Biochemist: The target is a Rieske domain-containing protein from Pseudomonadota: MAIHDAGKADELAIGERKLLKLNGEKILLFRLESGYHAVQANCTHLMMPLKKGKLLDGKTLQCPIHRAEFDVASGEVIKWANFPPGIQALNIVRKEKCLKTYAVSVEDGQLSVEV

The starting binder is a nanobody: QVQLQESGGGLVQPGGSLRLSCAASGFSPDDLALYWVRQAPEKGLEWVSTIMLHDDYTYYKDSVKGRFTVSRDNAKNTLYLQMNSLKPEDAAQYYCAKRPDDDGEDYYAGLSNLYRGQGTQVTVSS

Here is the predicted structure of the unmutated complex.
């Protein structure tokens, strides 16, 4: 586990995200009302990119391809893949899996991510 | 092509109200949010509020919660910022903004990279 600089805290508006590449991993860093949160940048369903996913109700990230939904703060699955209609047949073999989360800290206005 | 044009600024007394408008058009399906940001003289940009385009969920800077309300009217392509109980520290040039269209890995980088209109000035006398 290593601590990486992730930029300045005040450069992100609440509701925004930032794509990082740290120690070979793609990470989405979000600023939400609850604070800063970091999750893996690829959906656990079929590893599709999450960076353009909608942020529902200010806290839930929806995969833009198959619409699996994850709580950004915890990485927990809120709703598994459900788009297009019929995708649920694949879910027999593609079980729910939470997003990996990464610890984020703020010190003197600087963000750090533990990878 | 995205077009953002702010209006509705002016001079008010402390405790007064203003409603800012942003004529906003040309969005793509990939656009996620619109923002209000502000800049006082010789200071950096400061985020004020966010509205999410798909469900109109809103966020506010703590110092403006309860005083400012962001909303939009999709039929008129207009974003609004209702500012009540204005304070001297609210005086600034106000901009509506969005994340620029970009194919790069840094698509969601910081406030300085937001696409903004020309802005509208809010002055609070005291």
């Amino acid at each position: 586990m290593a601590i990486h600089d992730a930029g300045k805290a005040d450069e992100l508006a609440i509701g925004e995200r930032k794509l990082l590449k740290l120690n070979g991993e793609k990470i989405l860093l979000f600023r939400l009302e609850s604070g800063y949160h970091a999750v893996q940048a690829n959906c656990t369903h079929l590893m599709m990119p999450l960076k353009k996913g909608k942020l529902l109700d200010g806290k839930t990230l929806q995969c833009p391809i198959h619409r699996a939904e994850f709580d950004v703060a915890s990485g927990e699955v809120i709703k598994w893949a459900n788009f297009p209609p019929g995708i649920q047949a694949l879910n027999i073999v593609r079980k729910e899996k939470c997003l990996k989360t990464y610890a984020v800290s703020v010190e003197d206005g600087q963000l750090s991510v533990e990878v | 092509q995205v077009q953002l044009q702010e209006s509705g600024g002016g001079l008010v007394q402390p405790g007064g109200s203003l409603r800012l408008s942003c004529a906003a058009s040309g969005f793509s399906p990939d656009d996620l949010a619109l923002y209000w940001v502000r800049q006082a003289p010789e200071k950096g940009l400061e985020w004020v509020s966010t509205i999410m385009l798909h469900d109109d969920y809103t966020y506010y800077k703590d110092s403006v919660k309860g005083r400012f309300t962001v909303s939009r009217d999709n039929a008129k392509n207009t974003l609004y910022l209702q500012m009540n109980s204005l304070k001297p520290e609210d005086a600034a040039q106000y901009y509506c903004a969005k994340r620029p269209d970009d194919d790069g890995e840094d698509y969601y980088a910081g406030l300085s990279n937001l696409y903004r209109g020309q802005g509208t000035q809010v002055t609070v006398s005291s």

How does it sit, numbering each chain sequentially?

Structural biologist: Every structure here, and every gain, loss or tie, is computed rather than measured. The binder's CDR2 lies against target K54 through G58, while its framework W47 covers target A13 and I14. Binder Y35 and R99 engage target E16, and binder L111 pairs backbones with target E11.

Biochemist: Judge the Y107W variant: does predicted binding drop?

Structural biologist: No, it climbs. This CDR3 tyrosine has no lasting target contact, whereas tryptophan rests against target R17 and K51. Its broader ring probably suits those long, positively charged side chains. This becomes the running best.

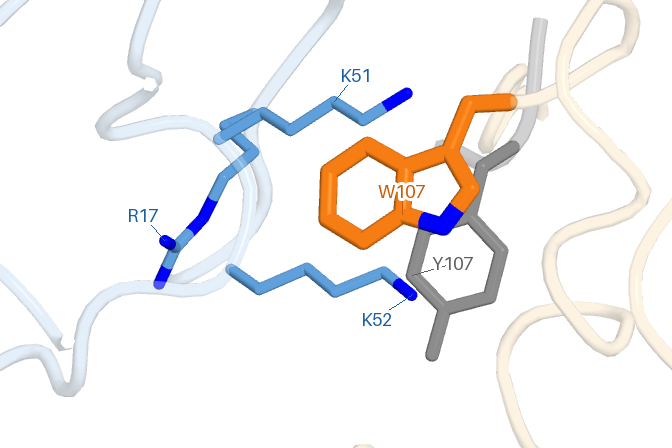
Y107W beside target R17, K51 and K52, with the old side chain gray, the new one orange and target residues blue. Here and below, any dashes link polar atoms that lie close in one sampled model; the description keeps to bonds found in a majority of the models.

Biochemist: True or false: D106G would boost predicted affinity.

Structural biologist: False; it goes down. Neither residue at this CDR3 position holds the target steadily, but binder R99, Y108 and L111 lose contacts with target R17, K18 and E11, respectively. Glycine may loosen this version of the loop.

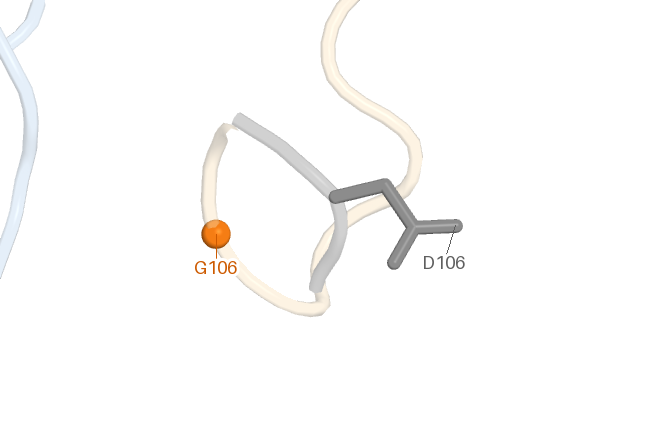
D106G, with no target residue close enough to draw.

Biochemist: Relative to the running best, would N113Y be expected to raise or lower binding?

Structural biologist: Raise it, most likely, so it carries forward. Neither side chain makes a stable target contact, suggesting an indirect effect on CDR3. Binder A109 now meets target K18, and the binder's G110 backbone bonds to target E16, although binder Y35 and R99 give up their polar links to that glutamate.

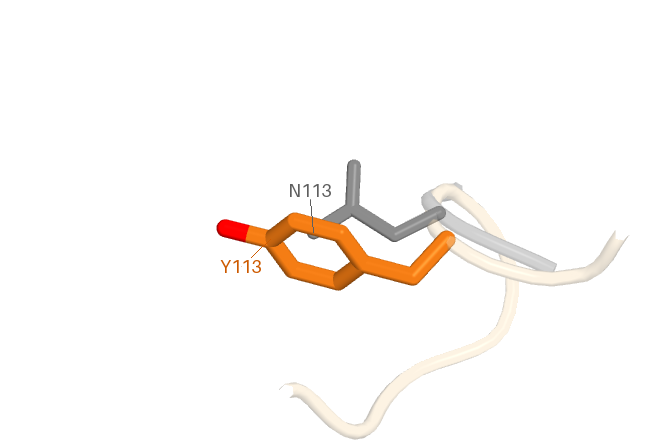
N113Y, with no target residue within drawing range.

Biochemist: Tell me what L32F does to modelled affinity.

Structural biologist: Lowers it sharply. The CDR1 leucine grazes target R17 and K51 through K54. Phenylalanine settles against just R17, which also ends up near the like-charged binder R99. The rigid ring may fit this space poorly.

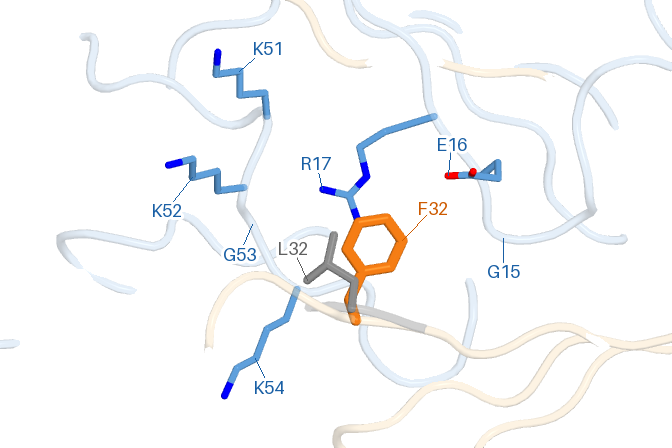
L32F among target G15 through R17 and K51 through K54.

Biochemist: Does W107E sacrifice predicted binding strength?

Structural biologist: Yes, a great deal. Tryptophan lies against target R17, L19, K51 and K52 and hydrogen-bonds to the R17 backbone. Glutamate only brushes target K18 through L20. Even with a new salt bridge from binder D102 to target K51, charge seems a poor substitute for the ring's surface.

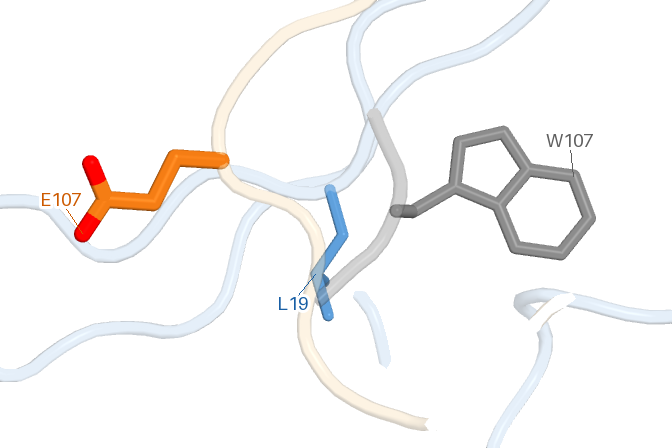
W107E near target L19, with the old binder laid onto the new pose.

Biochemist: Judge W107S: does computed binding drop?

Structural biologist: Yes, steeply. Serine keeps only a glancing touch on target L19, and binder A109 and G110 lose contacts with target E16. It is presumably too short to span the patch tryptophan covers.

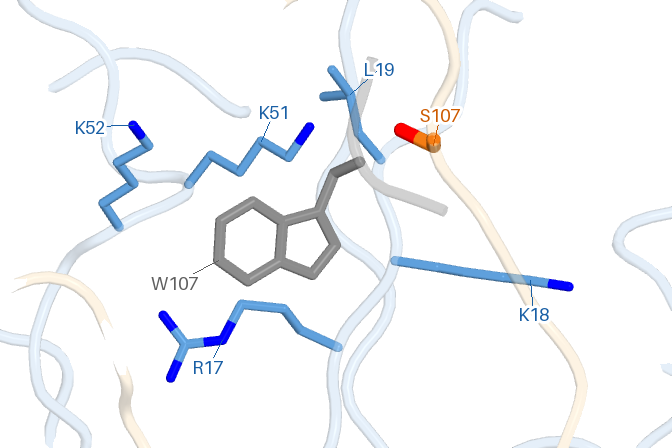
W107S with target R17, K18, L19, K51 and K52.

Biochemist: True or false: Y35K would improve predicted affinity.

Structural biologist: False; it falls. Lysine keeps this CDR1 position's contact with target A13 and adds a salt bridge to target E16. However, binder M52 and H54 lose their packing against target L55 and L56, respectively, which may outweigh the new charge pair.

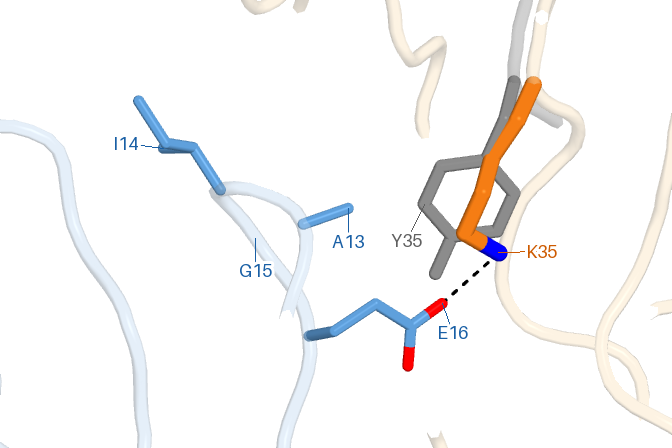
Y35K next to target A13 through E16.

Biochemist: Against the running best, would the reversion W107Y be expected to raise or lower binding?

Structural biologist: Lower it, most likely. Tyrosine merely skims target E16, giving up tryptophan's packing and hydrogen bond. Binder Y35 and R99 regain their links to that glutamate, apparently without making up the difference.

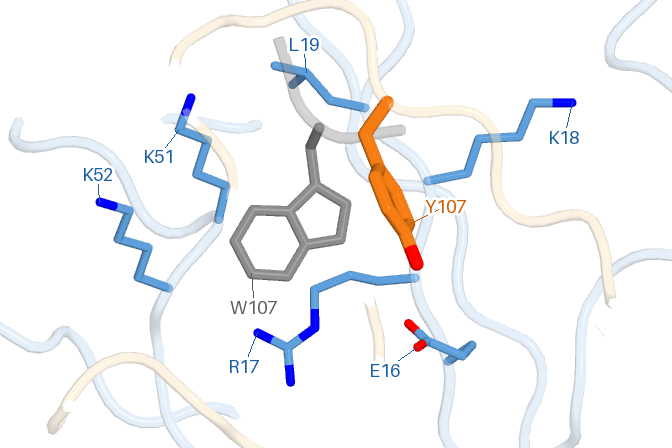
W107Y alongside target E16 through L19, K51 and K52.

Biochemist: What does G104W do to predicted affinity?

Structural biologist: Lowers it greatly. The CDR3 glycine bonds through its backbone to target K51. The new tryptophan leans on target R17, K51 and K52, but binder W107 loses both lysines. The two rings appear to compete for one surface.

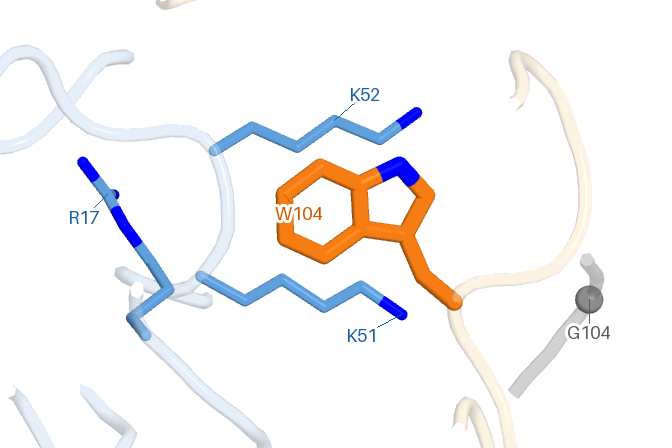
G104W by target R17, K51 and K52, with the old binder laid onto the new pose.

Biochemist: Does W107Y+Y108P sacrifice modelled binding strength?

Structural biologist: No, it is roughly preserved, and the running best stands. Binder Y107 covers target R17, L19 and K51, much as tryptophan does, and pairs backbones with L19. Binder position 108 has no steady contact either way. Since W107Y alone does worse, proline seems to compensate, perhaps by restricting the loop's shape.

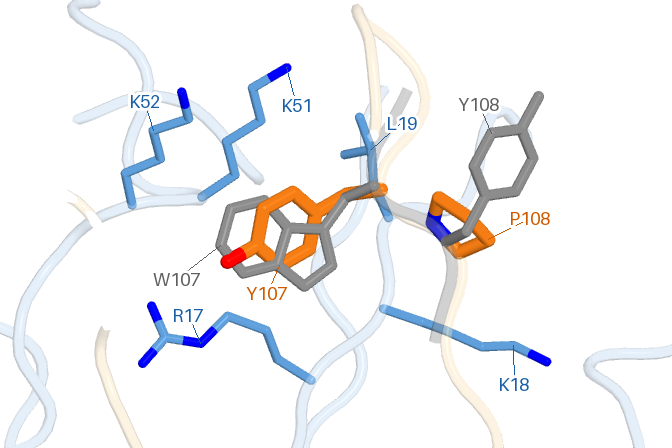
W107Y+Y108P with target R17 through L19, K51 and K52.

Biochemist: Judge H54Y: does predicted binding drop?

Structural biologist: Yes, it drops. Like histidine, tyrosine contacts target K54 and L55 and bonds to the L55 backbone, but it misses target L56. Binder D55 and Y59 also lose hydrogen bonds to the target backbone at D57 and G58, so the larger ring may displace CDR2.

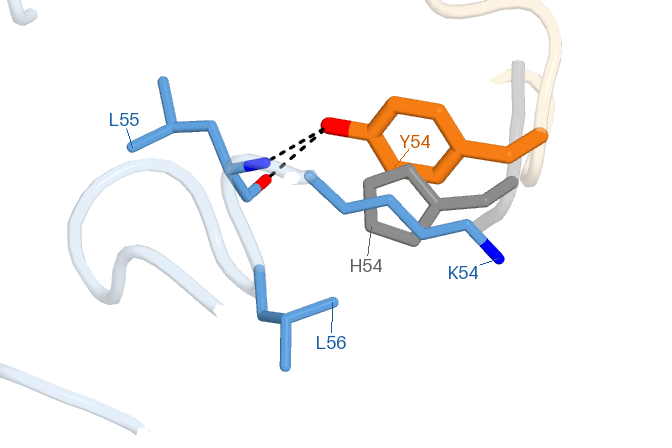
H54Y against target K54, L55 and L56.

Biochemist: True or false: E105D+W107Y would boost computed affinity.

Structural biologist: False; it goes far down. The binder's E105 backbone bonds to target K51, whereas the shorter aspartate only grazes target L19. Tyrosine at binder 107 retains none of tryptophan's contacts. The loss exceeds that of W107Y alone, suggesting E105D adds harm in this pairing.

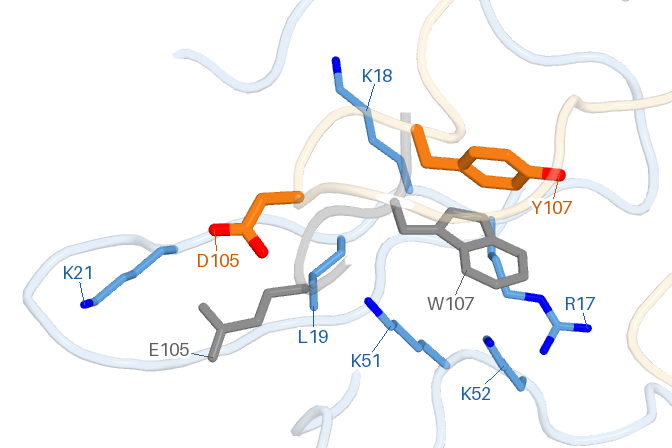
E105D+W107Y near target R17 through L19, K21, K51 and K52.

Biochemist: Relative to the running best, should L114G raise or lower predicted binding?

Structural biologist: Lower it, most likely by a lot. This CDR3 leucine scarcely reaches target E16 and glycine has no steady contact, so direct contacts explain little. Binder Y35, M52 and Y59 lose contacts with target A13, L55 and G58, respectively. Perhaps leucine supports the binder's own structure.

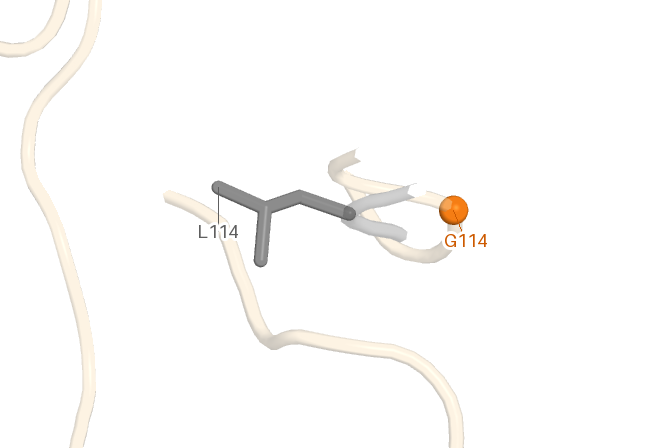
L114G, with the old binder laid onto the new pose and no target residue near enough to draw.

Biochemist: Tell me what D106Y+W107Y does to expected affinity.

Structural biologist: Lowers it sharply. Binder position 106 trades its salt bridge with target K21 for packing on that lysine, while position 107 keeps only target K51. This is a larger loss than with W107Y alone, possibly because the added ring sits awkwardly in the loop.

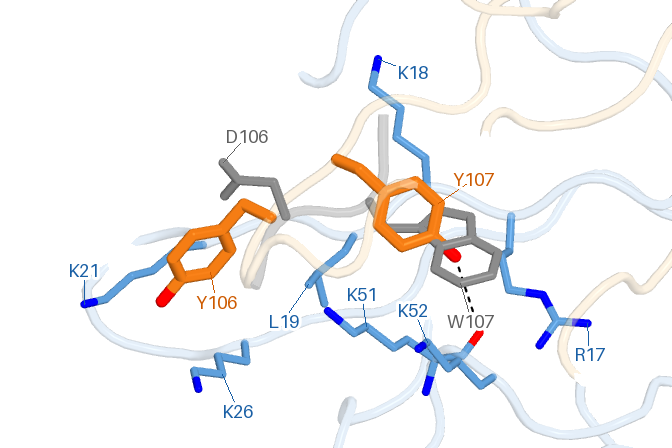
D106Y+W107Y amid target R17 through L19, K21, K26, K51 and K52.

Biochemist: Does D106G+Y108P sacrifice predicted binding strength?

Structural biologist: No, it improves, making this the running best. Neither new residue steadily touches the target, and the salt bridge to target K21 goes, as does binder W107's contact with target L19. However, binder D102 now engages target K51 and K52, and binder R99 bonds to the target's R17 backbone. Flexible glycine and rigid proline may reshape CDR3 together. D106G alone hurts in an earlier background, and neither mutation is isolated in this one.

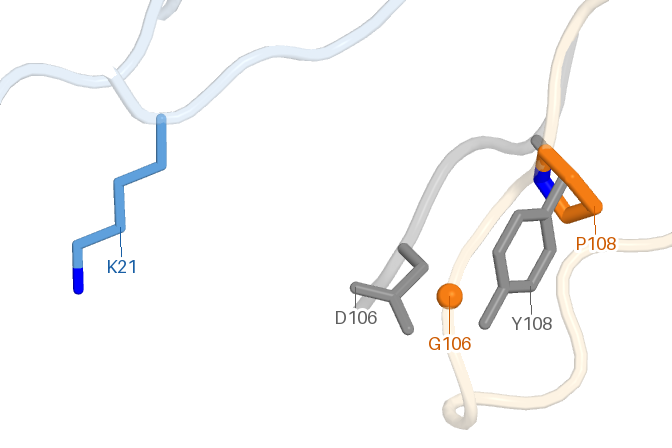
D106G+Y108P near target K21.

Biochemist: Which design comes out best overall?

Structural biologist: The one carrying D106G+Y107W+Y108P+N113Y. It is predicted to bind far better than the start, with a confidently modelled interface: QVQLQESGGGLVQPGGSLRLSCAASGFSPDDLALYWVRQAPEKGLEWVSTIMLHDDYTYYKDSVKGRFTVSRDNAKNTLYLQMNSLKPEDAAQYYCAKRPDDDGEGWPAGLSYLYRGQGTQVTVSS

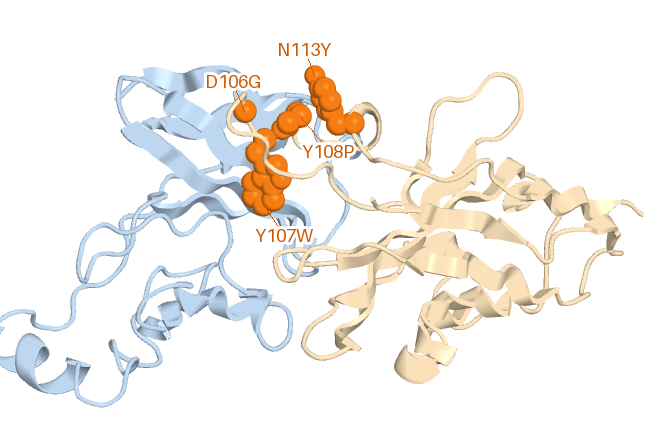
The whole final complex, with the target pale blue, the binder pale orange and side chains that differ from the start as orange spheres.

Biochemist: So what does this target want from a binder?

Structural biologist: The predictions favor a broad aromatic ring at binder 107 against target R17, K51 and K52. Tryptophan is preferred, with tyrosine matching it only beside P108. Binder D102 supplies a complementary negative charge for those lysines, while the binder's backbone at 110 through 112 bonds to target E16 and E11. Binder Y113 and the G106 and P108 pair seem to help through loop shape.

Elsewhere, the favored design keeps binder M52, H54, Y57 and Y59 along target K54 through G58, and the aromatic binder Y35 and W47 over target A13. On the binder, the predictions argue against large rings at 32 or 104, tyrosine at 54, serine or glutamate at 107, and glycine at 114. They also disfavor gaining a salt bridge, as lysine at 35 does, at the expense of packing elsewhere.